Biochemist: The target is an aldehyde dehydrogenase domain-containing protein from Actinomycetes.

Target sequence: MGRPVNAYVRAAEEFGWEEERTPSDPAQAFRTVVRREPIGVVAAVIPWNSPLSAALAKVVPALLAGNTVVLKVSPENSLSMALFADLVDRLGLPESVMSVLPADRETSEHIVANPGVDEISFTGSTRAGRRIAAIAGEQLKRVSLEPGGKSAAVLLDDVDLRAEYGLSGGVWSADEARAVAVARRLRTGTVGVNGRPITFDGPFGGRKSSGLGREYGAAGLATYVELMTMTV

Starting minibinder: GKITYEELKEMLKDAGIDVDDEEALRKFFKFLEKVQDGEELDEEDVEDLEEFFQKMRFEPKDYRKYGFVFLIILIASN

Predicted complex (target, then binder):
């Protein structure tokens, strides 16, 4: 059994970086090729107390898509995050690949507003996310928002209450078909049935005030590309 | 489960990353073990990881390989 770990590698390999479209007009004498290209410079903005995994969840797909990444870190983040920032600085990567900026909240808004930044990938409060989106909108930048907030846990009446419950949101039922039927009605981006884990094979993200955009999977990579059409 | 040394080698191979230096690879694995165990990193871990990046062998300017290494670290952190 392969680990879920290879799912992102497969998603990148199967992601349609270049795709030829079948003409709708059979008389068409040229080919249509759609390319998915890097957006440019992505500012990844994470909350003050973010674990390293939250930073990498943004950095990884942005880099895999060929973008330059500017990662904003809090000066008061974890020791592991501070050492990771030190590592990136010491690697001497070209500035066209990645840089890490320690920044407070006010400085982070200046980074977001910088005309050299083409996309914002943000995780944090809904209030801060709305502010980020407004700044990005004034400059017509792309934005991916994952505002903080817990997904609902729905426990159907047939659940054994001694069972451990996941806090990442989901639907639980002794009857899996019931749980699936309820899950289909939820207006959320990701839901696990009976504690099934988050997967890298599918998109991750929220709906409405819980988020804008998606992480992981083909949809996660799509967040960090723009389309170009060639007629040849 | 935890990433094993053999799984790490498979993931690197799948990503097209060739590391001929077994010692650098073992140091990277020790780093991953610390991440998997939730241990705080130290300066030696930074030095070991820096050494690993210097020993990676791939086509010049294939910056996506850094993304794959960071992906492996992300997986270990979960």
């Amino acid at each position: 059994m392969g680990r879920p770990v290879n799912a992102y590698v497969r998603a990148a390999e199967e992601f349609g970086w270049e795709e030829e479209r079948t003409p709708s007009d059979p008389a068409q004498a040229f080919r249509t090729v759609v390319r998915r290209e890097p957006i440019g410079v992505v500012a990844a903005v994470i909350p003050w107390n973010s674990p390293l995994s939250a930073a990498l969840a943004k950095v990884v797909p942005a880099l895999l898509a060929g973008n330059t990444v500017v990662l904003k870190v809090s000066p008061e983040n974890s020791l592991s995050m501070a050492l990771f920032a030190d590592l990136v600085d010491r690697l001497g990567l070209p500035e066209s690949v990645m840089s890490v900026l320690p920044a407070d909240r006010e400085t982070s808004e200046h980074i977001v507003a910088n005309p050299g930044v083409d996309e914002i990938s943000f995780t944090g409060s809904t209030r801060a996310g709305r502010r980020i989106a407004a700044i990005a909108g004034e400059q017509l930048k792309r934005v991916s928002l994952e505002p903080g907030g817990k997904s609902a846990a729905v426990l159907l009446d047939d659940v054994d209450l001694r069972a451990e419950y996941g806090l990442s949101g989901g639907v639980w039922s002794a009857d899996e078909a019931r749980a699936v039927a309820v899950a289909r009605r939820l207006r959320t981006g990701t839901v696990g049935v009976n504690g099934r884990p988050i997967t890298f094979d599918g998109p991750f993200g929220g709906r409405k005030s819980s988020g804008l955009g998606r992480e992981y999977g083909a949809a996660g990579l799509a967040t960090y590309v723009e389309l170009m059409t060639m007629t040849v | 489960g935890k990433i094993t040394y053999e799984e790490l080698k498979e993931m690197l191979k799948d990503a097209g990353i060739d590391v001929d230096d077994e010692e650098a690879l073992r140091k990277f694995f020790k780093f991953l073990e610390k991440v998997q165990d939730g241990e705080e990193l130290d300066e030696e871990d930074v030095e070991d990881l820096e050494e690993f990046f210097q020993k990676m062998r791939f086509e010049p300017k294939d910056y996506r390989k850094y993304g794959f290494v960071f992906l492996i670290i992300l997986i270990a952190s979960n």

Structural biologist: All structures and binding changes here are predicted, not measured.

Biochemist: G67, in the binder's fourth helix, grazes target V60, L63 and L64. Will the target be bound less tightly after G67F?

Structural biologist: Yes, far less tightly, by prediction. No reliable binding arrangement emerges, probably because the helix lies too close to the target to admit a ring. Glycine stays.

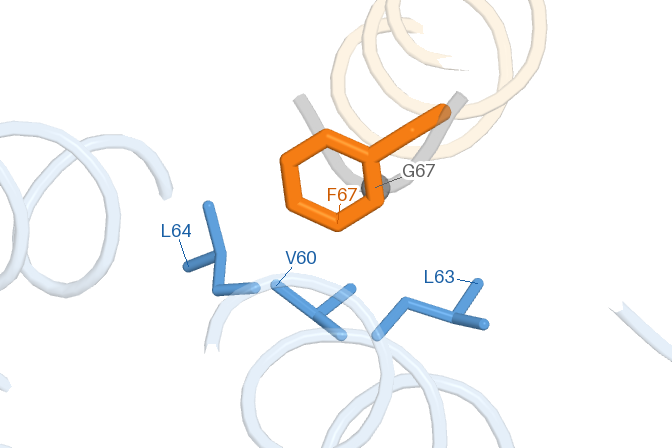
Binder G67F with target V60, L63 and L64, showing the old residue in gray, the new in orange and the target's in blue. In every panel, a dashed line is a polar contact in that particular model; some don't hold up in repeat predictions, and the text doesn't count them.

Biochemist: Binder E7, in the first helix, forms a salt bridge with target R3. What is the expected outcome of E7D?

Structural biologist: Probably unchanged binding, so E7 remains. The shorter aspartate loses the bridge and only brushes target M1, suggesting that this charge pair contributes little.

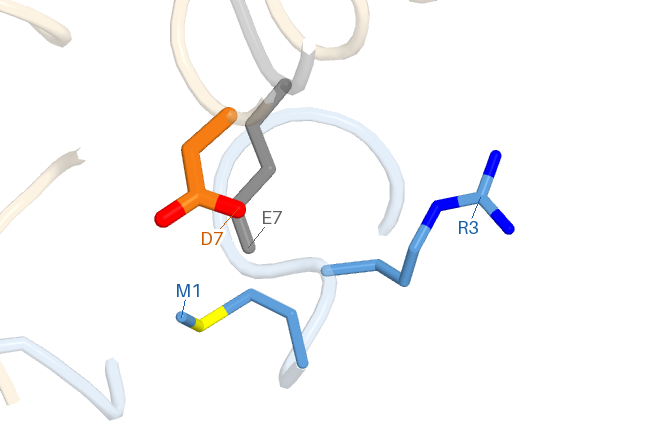
Binder E7D with target M1 and R3.

Biochemist: Binder S77, in the fourth helix, lightly contacts target S53. Would S77L be worth keeping?

Structural biologist: Yes, predicted binding improves, and it enters the working design. Leucine rests against target L52 and S53, probably burying nonpolar surface that the small, polar serine cannot cover.

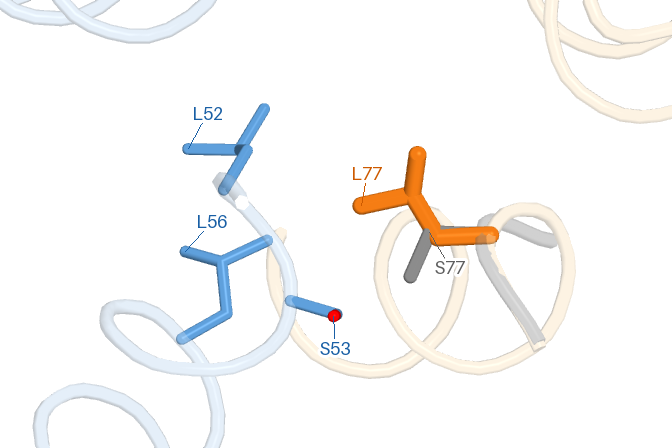
Binder S77L with target L52, S53 and L56.

Biochemist: E23, in the binder's second helix, has no lasting target contact. Does E23D make the binder stick better?

Structural biologist: No, predicted binding is far worse, so we keep E23. The binder's placement becomes uncertain, which the contacts don't explain. Aspartate's lower helix propensity might contribute.

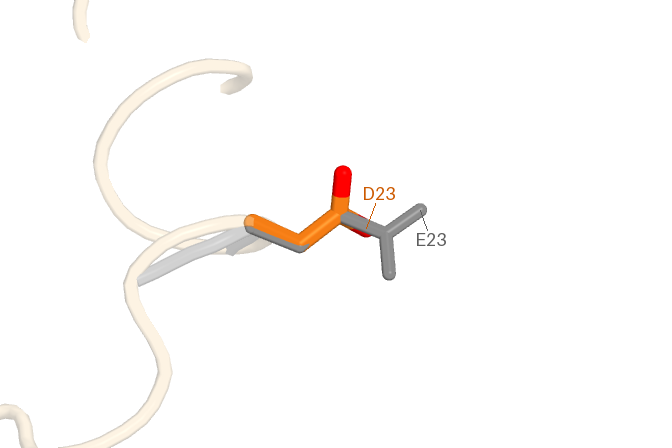
Binder E23D, overlaid on the earlier pose, with no target residue near enough to draw.

Biochemist: Binder F68, in the fourth helix, leans on target L64. Is F68Y better, worse or equivalent?

Structural biologist: A much worse binder in the prediction, so it is dropped. Tyrosine still meets target L64, but its hydroxyl may be costly to bury in nonpolar surroundings.

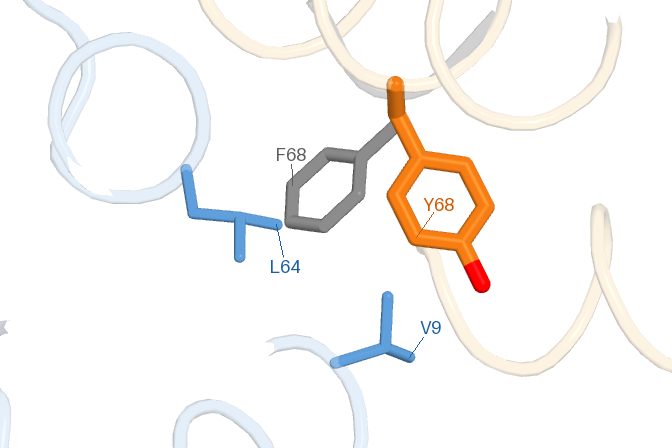
Binder F68Y with target V9 and L64, the old binder overlaid on the new pose.

Biochemist: Binder loop residue L41 skims target L79, S80 and L83. Will L41Q loosen binding?

Structural biologist: Yes, a large loss is predicted, and leucine stays. The variant finds no dependable position. Those light contacts may need a nonpolar side chain, or leucine may help shape the loop.

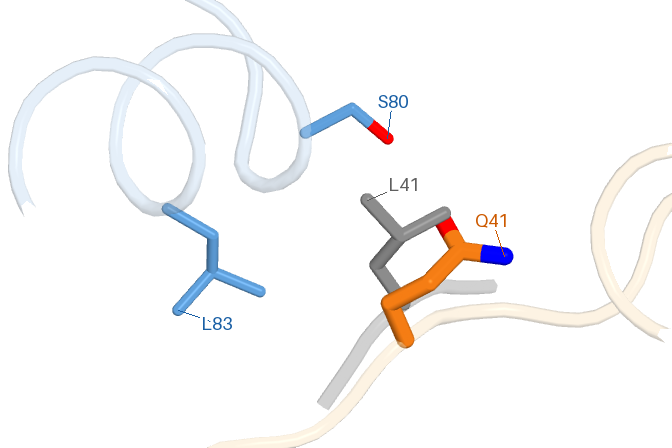
Binder L41Q, overlaid on the earlier pose, with target S80 and L83.

Biochemist: Binder L74, in the fourth helix, sits against target S53 and L56. What should we expect from L74P?

Structural biologist: Probably greatly diminished binding, so L74 is retained. No convincing complex forms. Proline lacks the backbone NH for helical hydrogen bonding, so it likely distorts the helix while also removing leucine's packing.

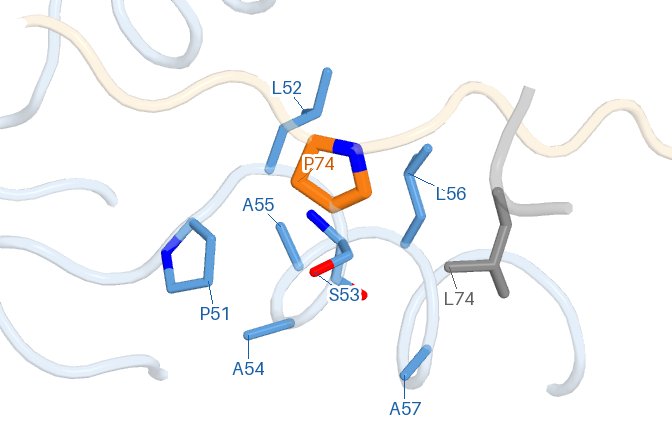
Binder L74P, overlaid on the earlier pose, with target P51 through A57.

Biochemist: Binder R57 lies in a loop, without consistent target contact. Is R57G worth adopting?

Structural biologist: No, predicted binding declines. Glycine makes no stable contact either, although binder P60 now meets target P94. The contacts don't account for the decline; a floppier loop might.

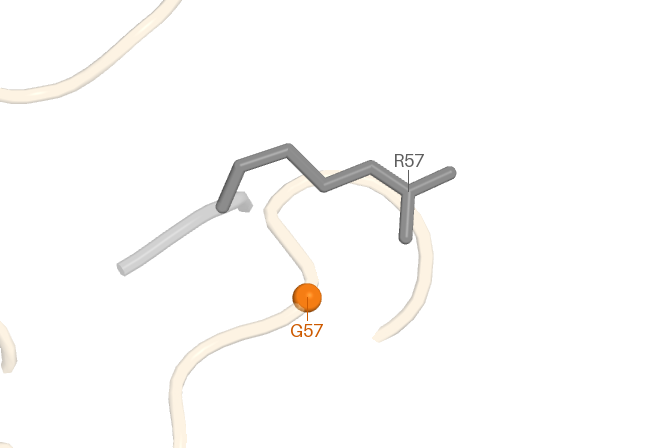
Binder R57G, the old binder overlaid on the new pose, with no target residue close enough to show.

Biochemist: Back to binder F68, resting on target L64. Does F68M improve the grip?

Structural biologist: No, computed binding is much worse, so phenylalanine stays. The binder has no clear placement. Methionine is also nonpolar, which suggests that the ring's rigid, flat shape matters.

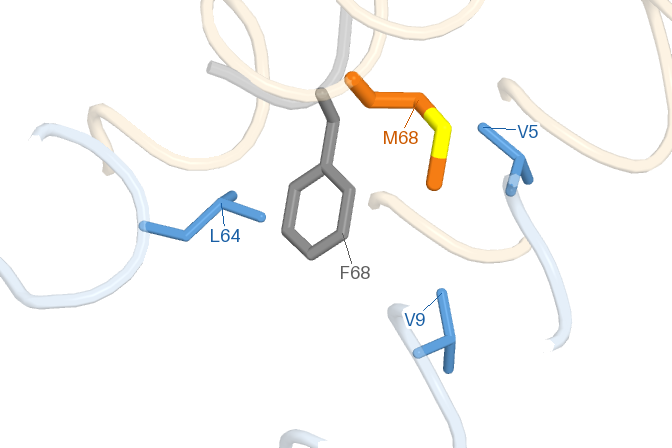
Binder F68M, overlaid on the earlier pose, with target V5, V9 and L64.

Biochemist: Binder G67 just reaches target V60, L63 and L64. How would you rate G67Y: better, worse or equivalent?

Structural biologist: Far worse, as modelled, and it is discarded. The docking is unreliable, as with phenylalanine, again suggesting too little room for a ring.

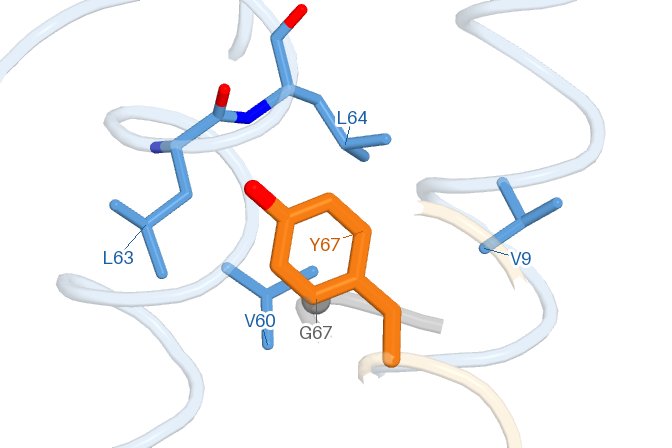
Binder G67Y with target V9, V60, L63 and L64.

Biochemist: Its helix neighbour, binder Y66, lies against target L93. Will the target be held less tightly after Y66N?

Structural biologist: Yes, predicted binding falls sharply, so Y66 remains. No well-defined complex emerges. Asparagine is probably too short and polar to replace the ring against that leucine.

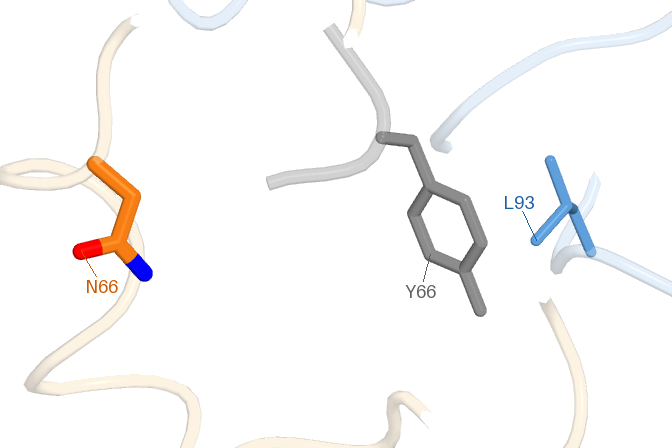
Binder Y66N, overlaid on the earlier pose, with target L93.

Biochemist: Binder F53, in the third helix, contacts target L91. What is the likely effect of F53H?

Structural biologist: Much weaker binding is expected, and we keep F53. The binding arrangement becomes doubtful. Histidine retains a ring, but a smaller, more polar one that presumably suits this greasy patch poorly.

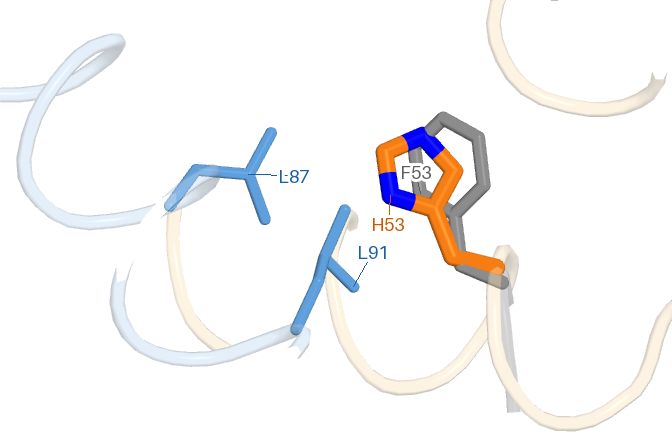
Binder F53H, overlaid on the earlier pose, with target L87 and L91.

Biochemist: In the same helix, binder E47 makes only glancing contact with target R90. Would the substitution E47D be worth keeping?

Structural biologist: Yes, computed binding improves, and it joins S77L in the working design. Aspartate forms a salt bridge with target R90. The charge is unchanged, so the shorter side chain probably positions it better.

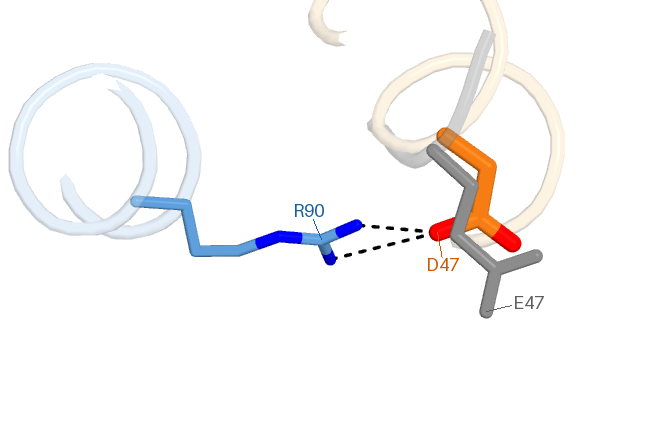
Binder E47D with target R90.

Biochemist: Binder loop residue K61 has no regular partner on the target. Does K61Y help the binder stick?

Structural biologist: No, predicted binding is far worse, and lysine stays. The complex becomes uncertain, for reasons the contacts don't reveal.

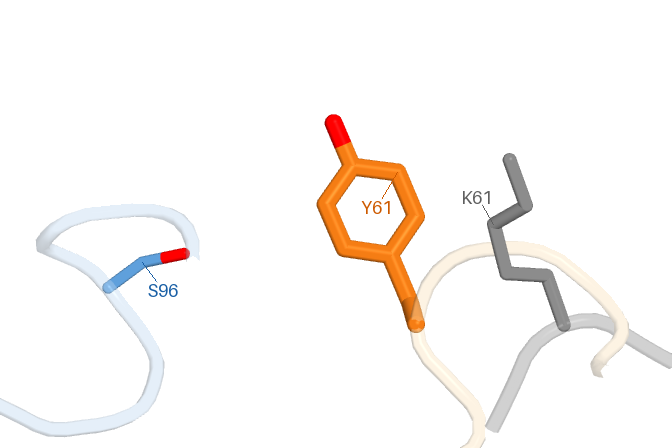
Binder K61Y, overlaid on the earlier pose, with target S96.

Biochemist: In the working design, binder F68 now touches target V9 as well as L64. Is F68Y better, worse or equivalent at this step?

Structural biologist: Again far worse by prediction, so it is rejected. Tyrosine keeps both contacts, but binder V46 loses its packing with target R90, and binder Y63 with target P94 and V97. Accommodating the hydroxyl may shift the binder.

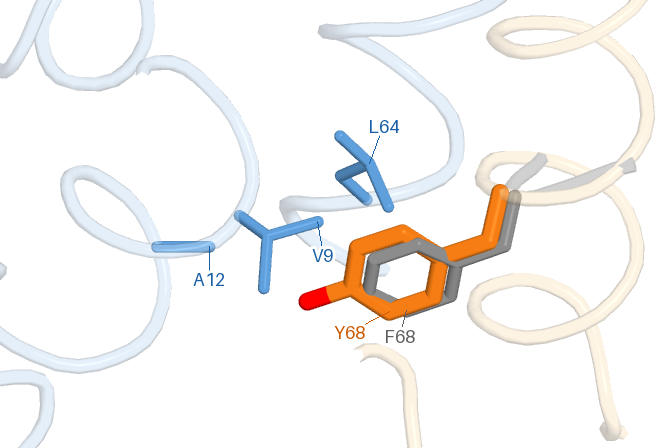
Binder F68Y with target V9, A12 and L64.

Biochemist: Which design comes out best overall?

Structural biologist: The one carrying S77L and E47D. It is predicted to bind far better than the starting design, with a confidently modelled interface.

Final sequence: GKITYEELKEMLKDAGIDVDDEEALRKFFKFLEKVQDGEELDEEDVDDLEEFFQKMRFEPKDYRKYGFVFLIILIALN

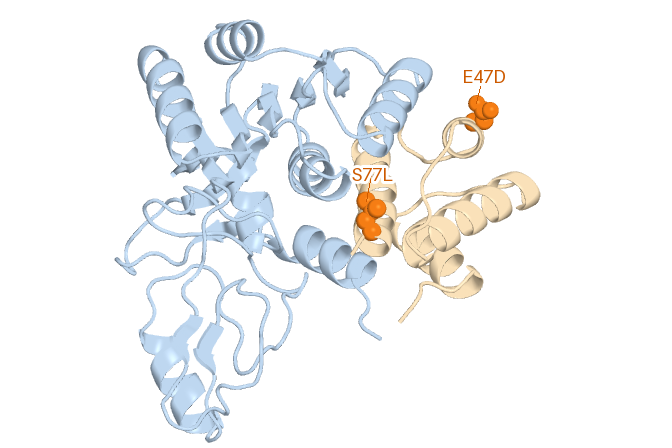
The final complex, with the target pale blue, the binder pale orange and the side chains from S77L and E47D as orange spheres.

Biochemist: So what does this target want from a binder?

Structural biologist: The predictions favor a largely nonpolar face against the target's helices. The binder's fourth helix supplies most of it: Y66 on target L91 and L93, F68 on target V9 and L64, L74 on target S53 and L56, and leucine at 77 on target L52 and S53. Binder Y63, F70, L71 and I75 also pack there, though no step tests them.

From the third helix, they favor phenylalanine at 53 against target L91 and aspartate at 47, which joins binder E50 in pairing with target R90. The preceding loop does better with leucine than glutamine at 41.

They disfavor rings in place of binder G67, proline at 74, smaller polar residues at 53 and 66, and even tyrosine or methionine at 68. They also favor retaining binder E23, R57 and K61: a residue without a lasting target contact is not necessarily free to change.